Biochemist: A proline flanked by a glycine and a leucine marks one loop of the site on this target, pyruvate ferredoxin/flavodoxin oxidoreductase from Dethiosulfovibrio, possibly just one domain of it.

The target sequence is MQIVIVGVGGQGILFSSKVLGEIALRRGEKVIGSEVHGMSQRGGSVISHFKSGDHFGPLVQSGDADVLLAFDTDEAIGNVSFLRSGGTLIVNCDDPARFETGTMGEYLRDKDIKVLSVDGYGILREKMGGRFLFLNVMILGALVASDSSGISMEDMASAVMDLSPERFRDDNIKALKLGFKR

The starting 73-residue minibinder is MRRADGFAYAAELVLQDEDGNVIERPRSEARDLEEAVAGLARLLRRLSPEERERLRKVSIRPLKNVYVLEPEQ

Co-folded model of the target and the binder:
């Protein structure tokens, strides 16, 4: 399994890769991964590379990702080239037309990429008091719902529960369930 | 979790279409800057004439939080 996670600093990208890594280790799979940071002034781009199974090197090659997990819409747009044909984009986005129209929409359809847009900030505002800290786990819930990773809800919830700091555990499980439902 | 030894950099090309969409990001991992420069040269050499016309950025970036994790045996 090859997953690329994109966003900006502070969006919990490292925790997300740790959760995915723990699940893979529990399955008896090797894991290799890394992060590449942009040169933006503040809260710059972060690209996390995650590989589970029989893979070599800490970078996901262009066109090799099974899944692109995007915590930020603009970061998704700049990184769709990681996705293989038939891959899945899961993106925090309140405007699905960004991925359905224009040359972006043509590109994604041409590569048979499935897109799952989740209005993560809208849901967090409505259901979790606007606490955007929980966006990353919500997107992991959407990953389970997409059935693109082969990760069950039971395995995801167990890893999130075990890795969450005690003060965030209940909220992370709530966010996970909200992401799954959407 | 065990850290991956030795890998510290990514050499990267960015290819864009006429609308500015990134269509490909050829990459090579490296242990140091000298190896990253060699990897970059290798990536450039492999570009087709069409791909060369789409090339917009050439970079070397540091890798962070590099991991190699193995299940307990």
């Amino acid at each position: 399994m090859q997953i690329v996670i994109v966003g900006v600093g502070g969006q919990g990208i490292l925790f997300s890769s740790k959760v995915l890594g723990e699940i893979a280790l529990r399955r008896g799979e090797k894991v290799i991964g890394s992060e590449v940071h942009g040169m933006s002034q503040r809260g710059g781009s972060v690209i996390s590379h995650f590989k589970s199974g029989d893979h070599f090197g800490p970078l996901v090659q262009s066109g090799d990702a099974d899944v692109l997990l995007a915590f930020d819409t603009d970061e998704a747009i700049g990184n769709v080239s990681f996705l293989r044909s038939g891959g899945t984009l899961i993106v925090n986005c309140d405007d699905p037309a960004r991925f359905e129209t224009g040359t972006m929409g043509e590109y994604l359809r041409d590569k048979d990429i499935k897109v799952l847009s989740v209005d993560g900030y809208g849901i967090l505002r409505e259901k979790m008091g606007g606490r955007f800290l929980f966006l990353n786990v919500m997107i992991l819930g959407a990953l389970v719902a997409s059935d693109s990773s082969g990760i069950s809800m039971e395995d995801m919830a167990s890893a999130v529960m075990d890795l969450s700091p005690e003060r965030f555990r209940d909220d992370n499980i709530k966010a996970l369930k909200l992401g799954f439902k959407r | 979790m065990r850290r991956a030894d030795g890998f510290a950099y990514a050499a990267e090309l960015v290819l864009q279409d006429e609308d500015g969409n990134v269509i490909e990001r050829p990459r090579s991992e490296a242990r140091d800057l000298e190896e990253a420069v060699a990897g970059l040269a290798r990536l450039l050499r492999r570009l087709s004439p069409e791909e060369r016309e789409r090339l917009r950025k050439v970079s070397i970036r540091p890798l962070k939080n590099v991991y190699v994790l193995e299940p307990e045996q």

Structural biologist: That is the target's Pro58. Nearby, the binder pairs backbone to backbone with the target strand running from Val31 to Glu35. All structures and binding effects here are computed estimates, untested by experiment.

Biochemist: Would F7R+E29N make the binder better?

Structural biologist: Probably not; it is predicted to be worse. The binder's loop residue Phe7 rests on the target's Phe56 and Pro58, and its strand residue Glu29 lies along Gly57 to Leu59. Arginine may suit that nonpolar patch poorly, but the mutant cannot be placed reliably, and either change could be responsible.

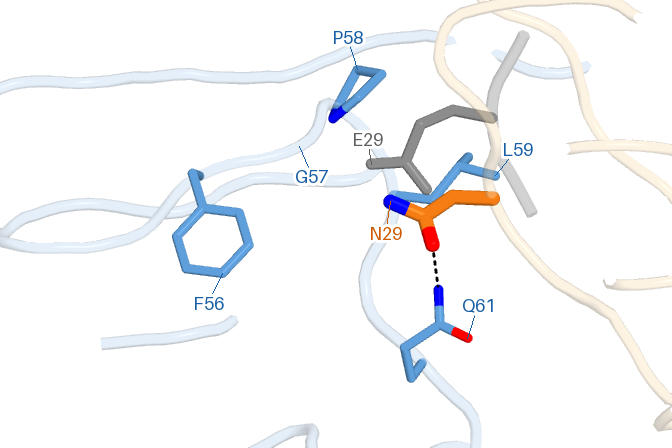
E29N near the target's Phe56 to Leu59 and Gln61, with the old side chain gray, the new one orange and target residues blue. The close-ups each come from a single predicted structure, whose polar contacts are dashed; the discussion ignores those that don't recur across predictions.

Biochemist: With L69Q, would the complex be more or less stable?

Structural biologist: More stable, by prediction, so this becomes the working design. The binder's Leu69, in the pairing strand, touches the target's Leu25 and Val31. Glutamine keeps the Leu25 contact and the backbone hydrogen bond with Val31. A polar tip may suit a partly exposed spot, but the contacts don't explain the gain.

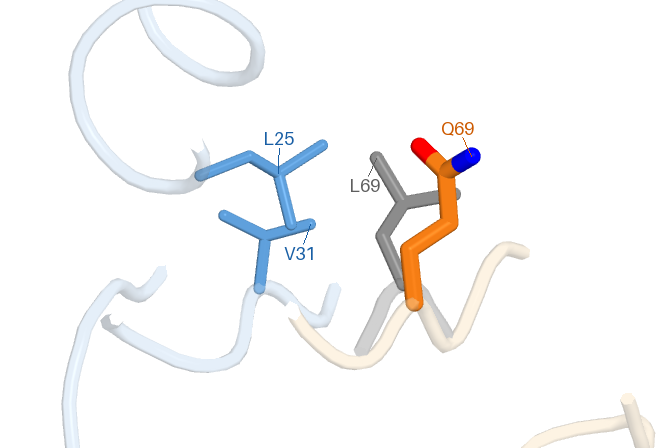
L69Q beside the target's Leu25 and Val31.

Biochemist: What is the expected outcome of F7I+L63F?

Structural biologist: Likely much impaired relative to the working design, with no dependable binding geometry. The binder loses its ring against the target's Phe56 and Pro58, while its loop residue Leu63, which touches the target's Leu59, grows bulkier. Either could spoil the fit.

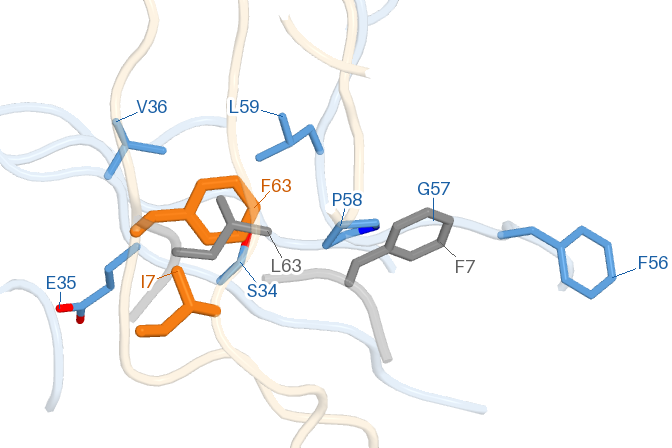
F7I+L63F near the target's Ser34 to Val36 and Phe56 to Leu59.

Biochemist: Does S28A damage the interface?

Structural biologist: No, binding likely holds. The binder's Ser28, in a strand, has no lasting target contact, and alanine only grazes the target's Leu59. Elsewhere, the binder's Arg61 loses a hydrogen bond to the target's His37 backbone, at no evident cost. We keep serine.

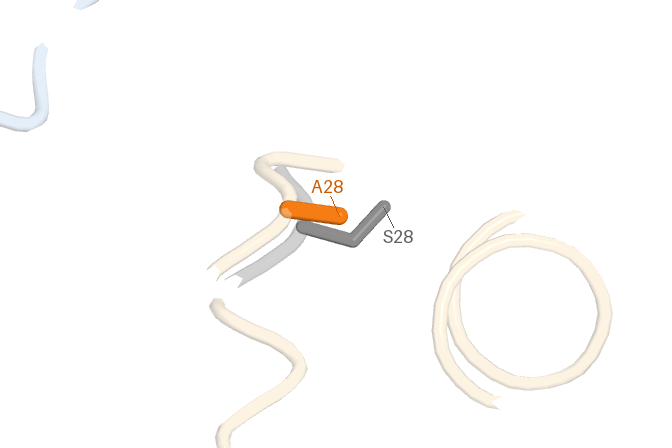
S28A, with no target residue close enough to be drawn.

Biochemist: What does R61K do to affinity?

Structural biologist: Nothing meaningful; predicted affinity holds steady. Lysine at this strand position still leans on the target's Val36 but drops the bond to His37, which again looks dispensable. Arginine stays.

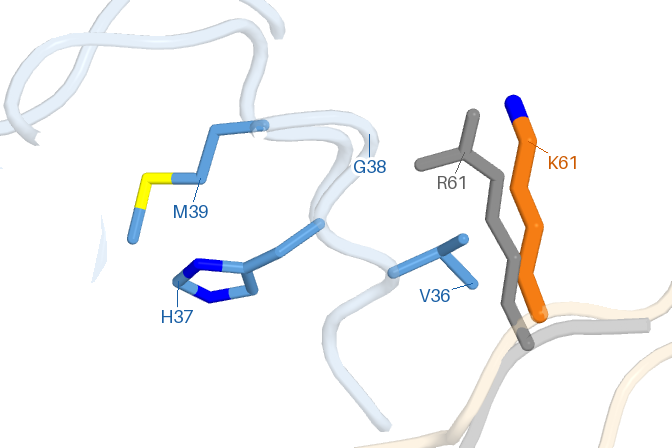
R61K beside the target's Val36 to Met39.

Biochemist: Would Y67L be preferred over the working design?

Structural biologist: No, the working design is predicted to bind better. The binder's Tyr67 covers the target's Val31 to Gly33, pairs with Gly33 through the backbone and hydrogen-bonds to the His49 backbone. The mutant's placement is uncertain, but leucine lacks both the flat ring and the hydroxyl, which plausibly explains the loss.

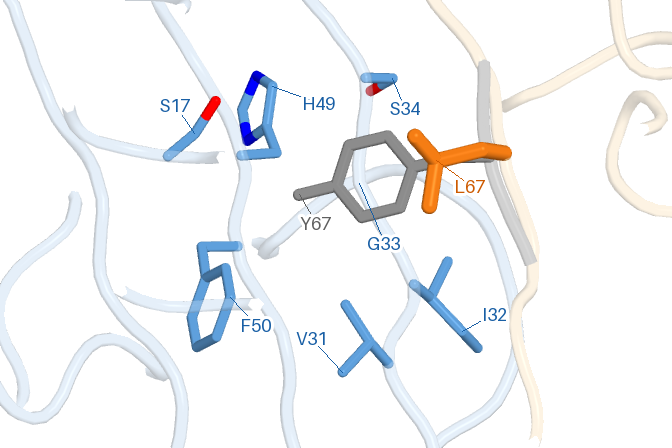
Y67L near the target's Val31 to Ser34, His49 and Phe50.

Biochemist: Would L63Y improve the binder?

Structural biologist: Probably not; it looks far worse, and the modeled complex is unreliable. This change stands alone, so position 63 itself is sensitive. I infer that a ring is too large where leucine meets the target's Leu59.

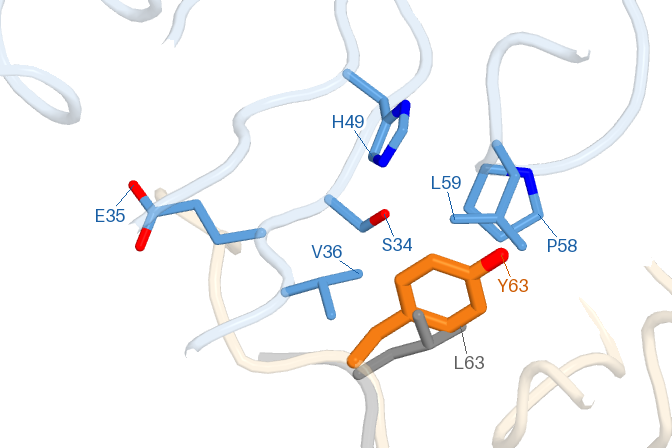
L63Y laid onto the earlier design's pose, near the target's Ser34 to Val36, His49, Pro58 and Leu59.

Biochemist: Would E29K+R61I make the complex more or less stable?

Structural biologist: Much less stable, in the prediction, with no clear docking arrangement. The binder's Glu29 hydrogen-bonds to the target's Leu59 backbone, and lysine cannot accept such a bond. Isoleucine also puts a branched side chain beside the target's Val36, so the blame can't be assigned.

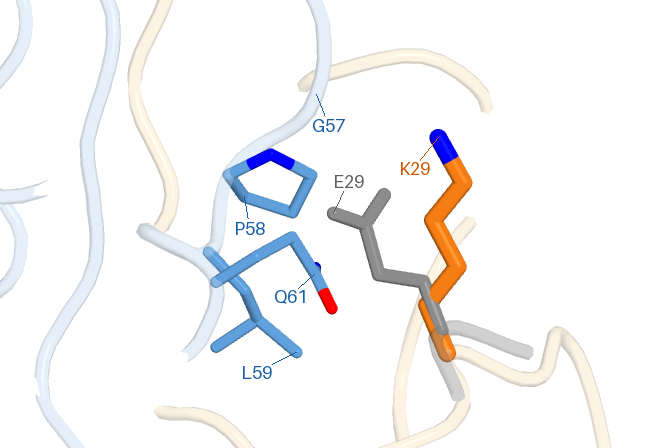
E29K near the target's Gly57 to Leu59 and Gln61.

Biochemist: How should D19A+E70D compare with the working design?

Structural biologist: Likely comparable. The binder's loop residue 19 just brushes the target's Thr103, whether aspartate or alanine. Shortening Glu70 turns its contact with the target's Lys30 into glancing ones with Lys30 and Leu25. Both positions seem peripheral, and neither change is kept.

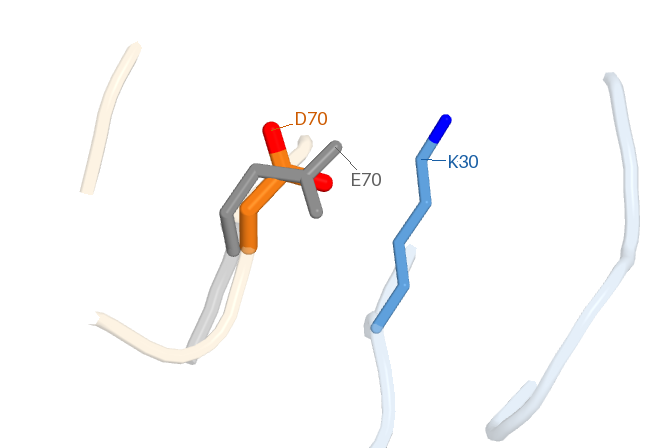
E70D beside the target's Lys30.

Biochemist: Does F7V+E29Q harm the interface?

Structural biologist: Yes, binding likely suffers, and the binder's position becomes doubtful. Valine offers much less surface to the target's Phe56 and Pro58, while glutamine keeps glutamate's length without its charge. I suspect the valine, though this pair alone can't show that.

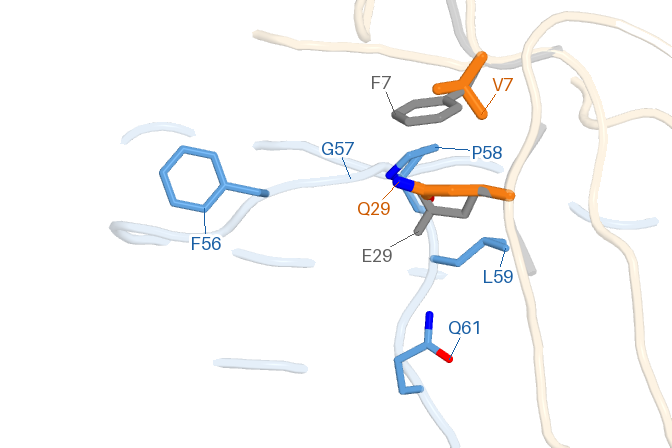
F7V+E29Q near the target's Phe56 to Leu59 and Gln61.

Biochemist: How does L63W affect affinity?

Structural biologist: It lowers predicted affinity sharply, leaving no trustworthy arrangement. Like tyrosine, tryptophan is probably too bulky for the space leucine occupies beside the target's Leu59.

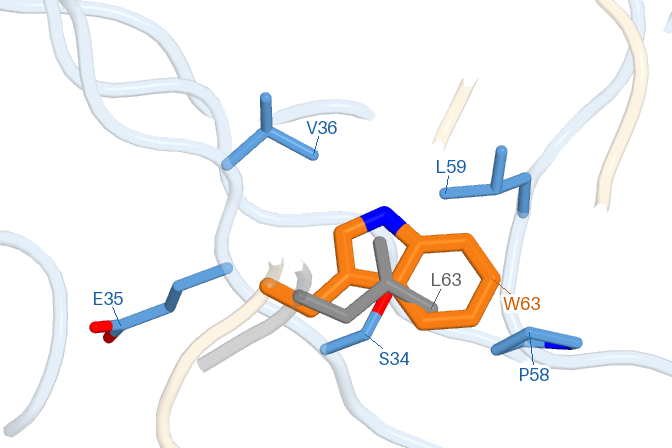
L63W near the target's Ser34 to Val36, Pro58 and Leu59.

Biochemist: Would E29Q alone be preferred for engaging the target?

Structural biologist: No; neither version is expected to bind better, so glutamate stays. Glutamine keeps the target's Gly57 and Leu59 and the bond to the Leu59 backbone, though Pro58 slips away and the binder's Pro71 loses the target's Lys30. The charge seems unnecessary, which points to F7V as the trouble in the earlier pair.

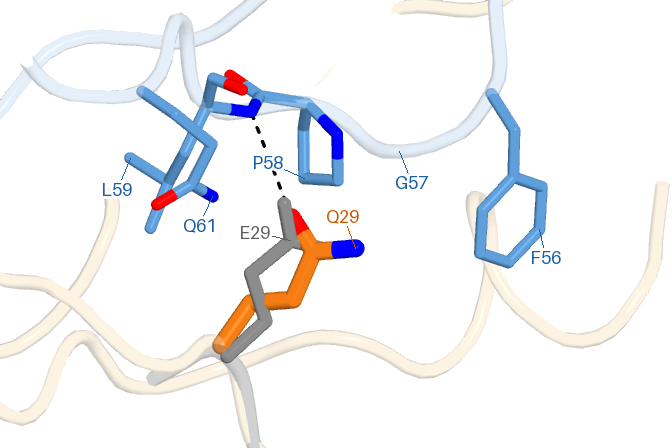
E29Q along the target's Phe56 to Leu59 and Gln61.

Biochemist: Would F7I+E29N give a better binder?

Structural biologist: Probably not; it looks worse, and its contacts can't be read with confidence. Isoleucine removes the ring from the target's Phe56 and Pro58, and asparagine may be too short to reach the Leu59 backbone. The two effects aren't separable.

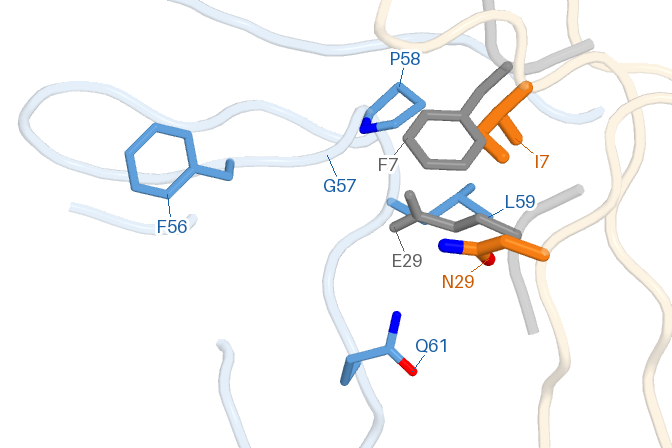
F7I+E29N near the target's Phe56 to Leu59 and Gln61.

Biochemist: If R61L went in, would the complex gain or lose stability?

Structural biologist: It is predicted to be about equally stable. Leucine still touches the target's Val36. The His37 bond goes, as does one from the binder's Arg25 to the target's Gly78 backbone. Arginine, lysine and leucine all offer a hydrocarbon stretch, which may be all Val36 needs. The working design is unchanged.

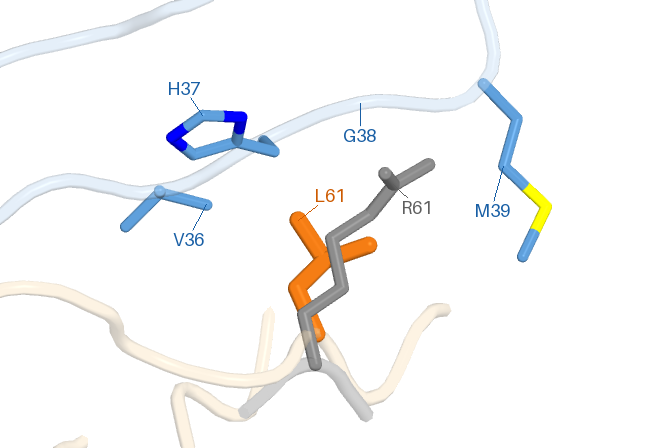
R61L beside the target's Val36 to Met39.

Biochemist: What outcome is expected for A4P+F7L?

Structural biologist: Likely impaired, with no settled binding mode. The binder's Ala4 has no persistent target contact, but proline could constrain its loop. Leucine preserves nonpolar character at position 7, yet may not match a flat ring against the target's Phe56 and Pro58.

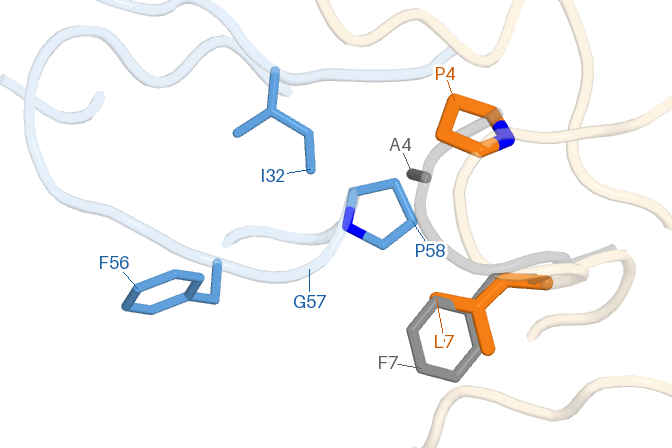
A4P+F7L near the target's Ile32 and Phe56 to Pro58.

Biochemist: Can you tell me whether R25K+L63F damages the interface?

Structural biologist: Yes, binding likely suffers, and the mutant's docking is unresolved. The binder's loop residue Arg25 hydrogen-bonds to the target's Asn79 and Gly78 backbone, lies against Phe82 and bonds to Ser62 through its own backbone. Lysine may not reproduce that network, but a ring at position 63 could account for the loss by itself.

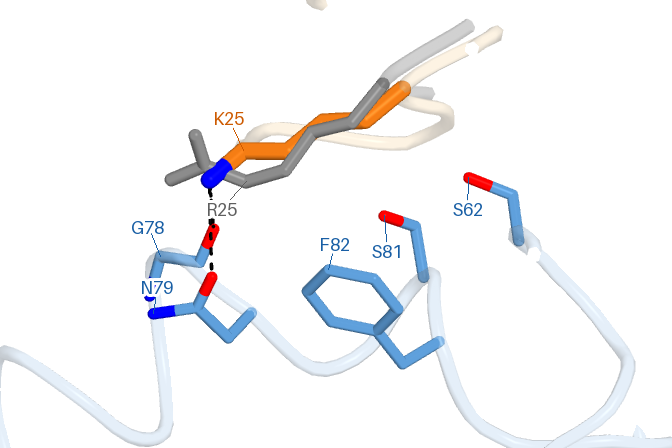
R25K near the target's Ser62, Gly78, Asn79, Ser81 and Phe82.

Biochemist: What does F7L+Q69Y do to affinity?

Structural biologist: It greatly lowers the predicted affinity, and no convincing complex emerges. Tyrosine may crowd the target's Leu25 and disturb the pairing with Val31, but the binder also loses Phe7 against the target's Phe56 and Pro58, so the cause stays open.

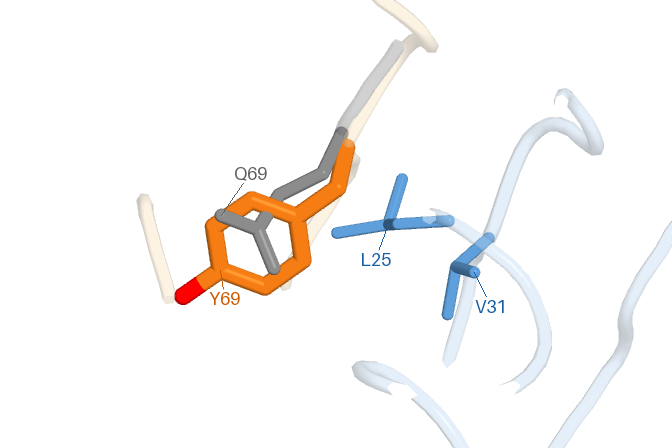
Q69Y beside the target's Leu25 and Val31.

Biochemist: Would N21L+R27A be preferred over the working design?

Structural biologist: Yes, it is predicted to bind far better, and both changes are carried forward. The binder's loop residue 21 trades a hydrogen bond to the target's Thr103 for nonpolar contact with Tyr107. In the strand, Arg27 gives up a bond to the target's His49 and contacts with Leu59 and Phe82, while Ala27 bonds through its backbone to Gln61. The binder's Leu63 also leaves the target's Leu59 and sits against Ser34. Leucine suits an aromatic neighbor, and the small alanine may let the backbone approach, but neither can take the credit alone.

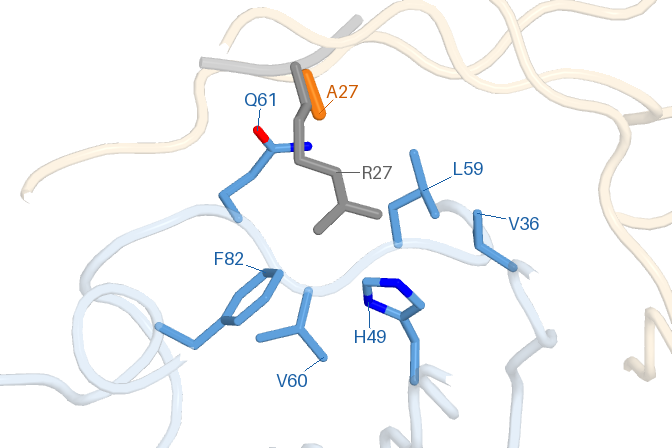
R27A near the target's Val36, His49, Leu59 to Gln61 and Phe82.

Biochemist: Which design is best overall?

Structural biologist: The one carrying N21L+R27A+L69Q. It is predicted to bind far better than the start, with a confidently modeled interface.

Its sequence is MRRADGFAYAAELVLQDEDGLVIERPASEARDLEEAVAGLARLLRRLSPEERERLRKVSIRPLKNVYVQEPEQ

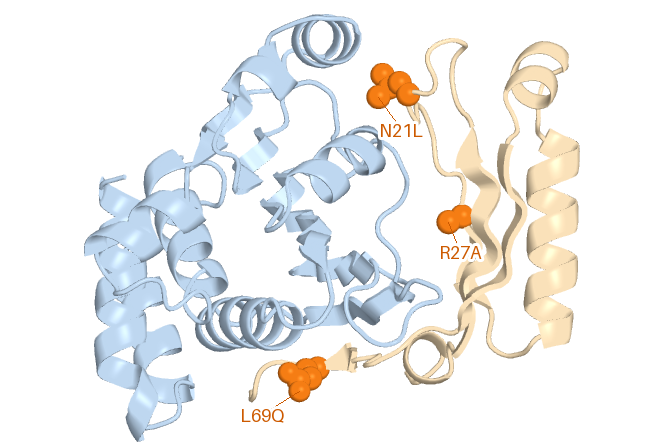
The whole final complex, with the target pale blue, the binder pale orange and side chains that differ from the start as orange spheres.

Biochemist: So what does this target want from a binder?

Structural biologist: The predictions favor backbone pairing from binder positions 64, 67 and 69 to the target's Glu35, Gly33 and Val31, with tyrosine at 67 and glutamine over leucine at 69. They favor Phe7 against the target's Phe56 and Pro58, although it is only ever replaced alongside another change. Position 29 takes glutamate or glutamine beside the target's Leu59, and Arg25 is worth keeping for its network around Asn79 and Phe82. Leucine at 21 and alanine at 27 are favored as a pair, meeting the target's Tyr107 and Gln61.

Binder positions 19, 28 and 70 tolerate the modest changes tried, and 61 accepts lysine or leucine. The predictions argue most clearly against aromatic residues at 63, where leucine fits, and against swapping Tyr67 for leucine. Lysine or asparagine at 29, tyrosine at 69 and any replacement of Phe7 also call for caution, since every mutant carrying one is predicted to bind worse.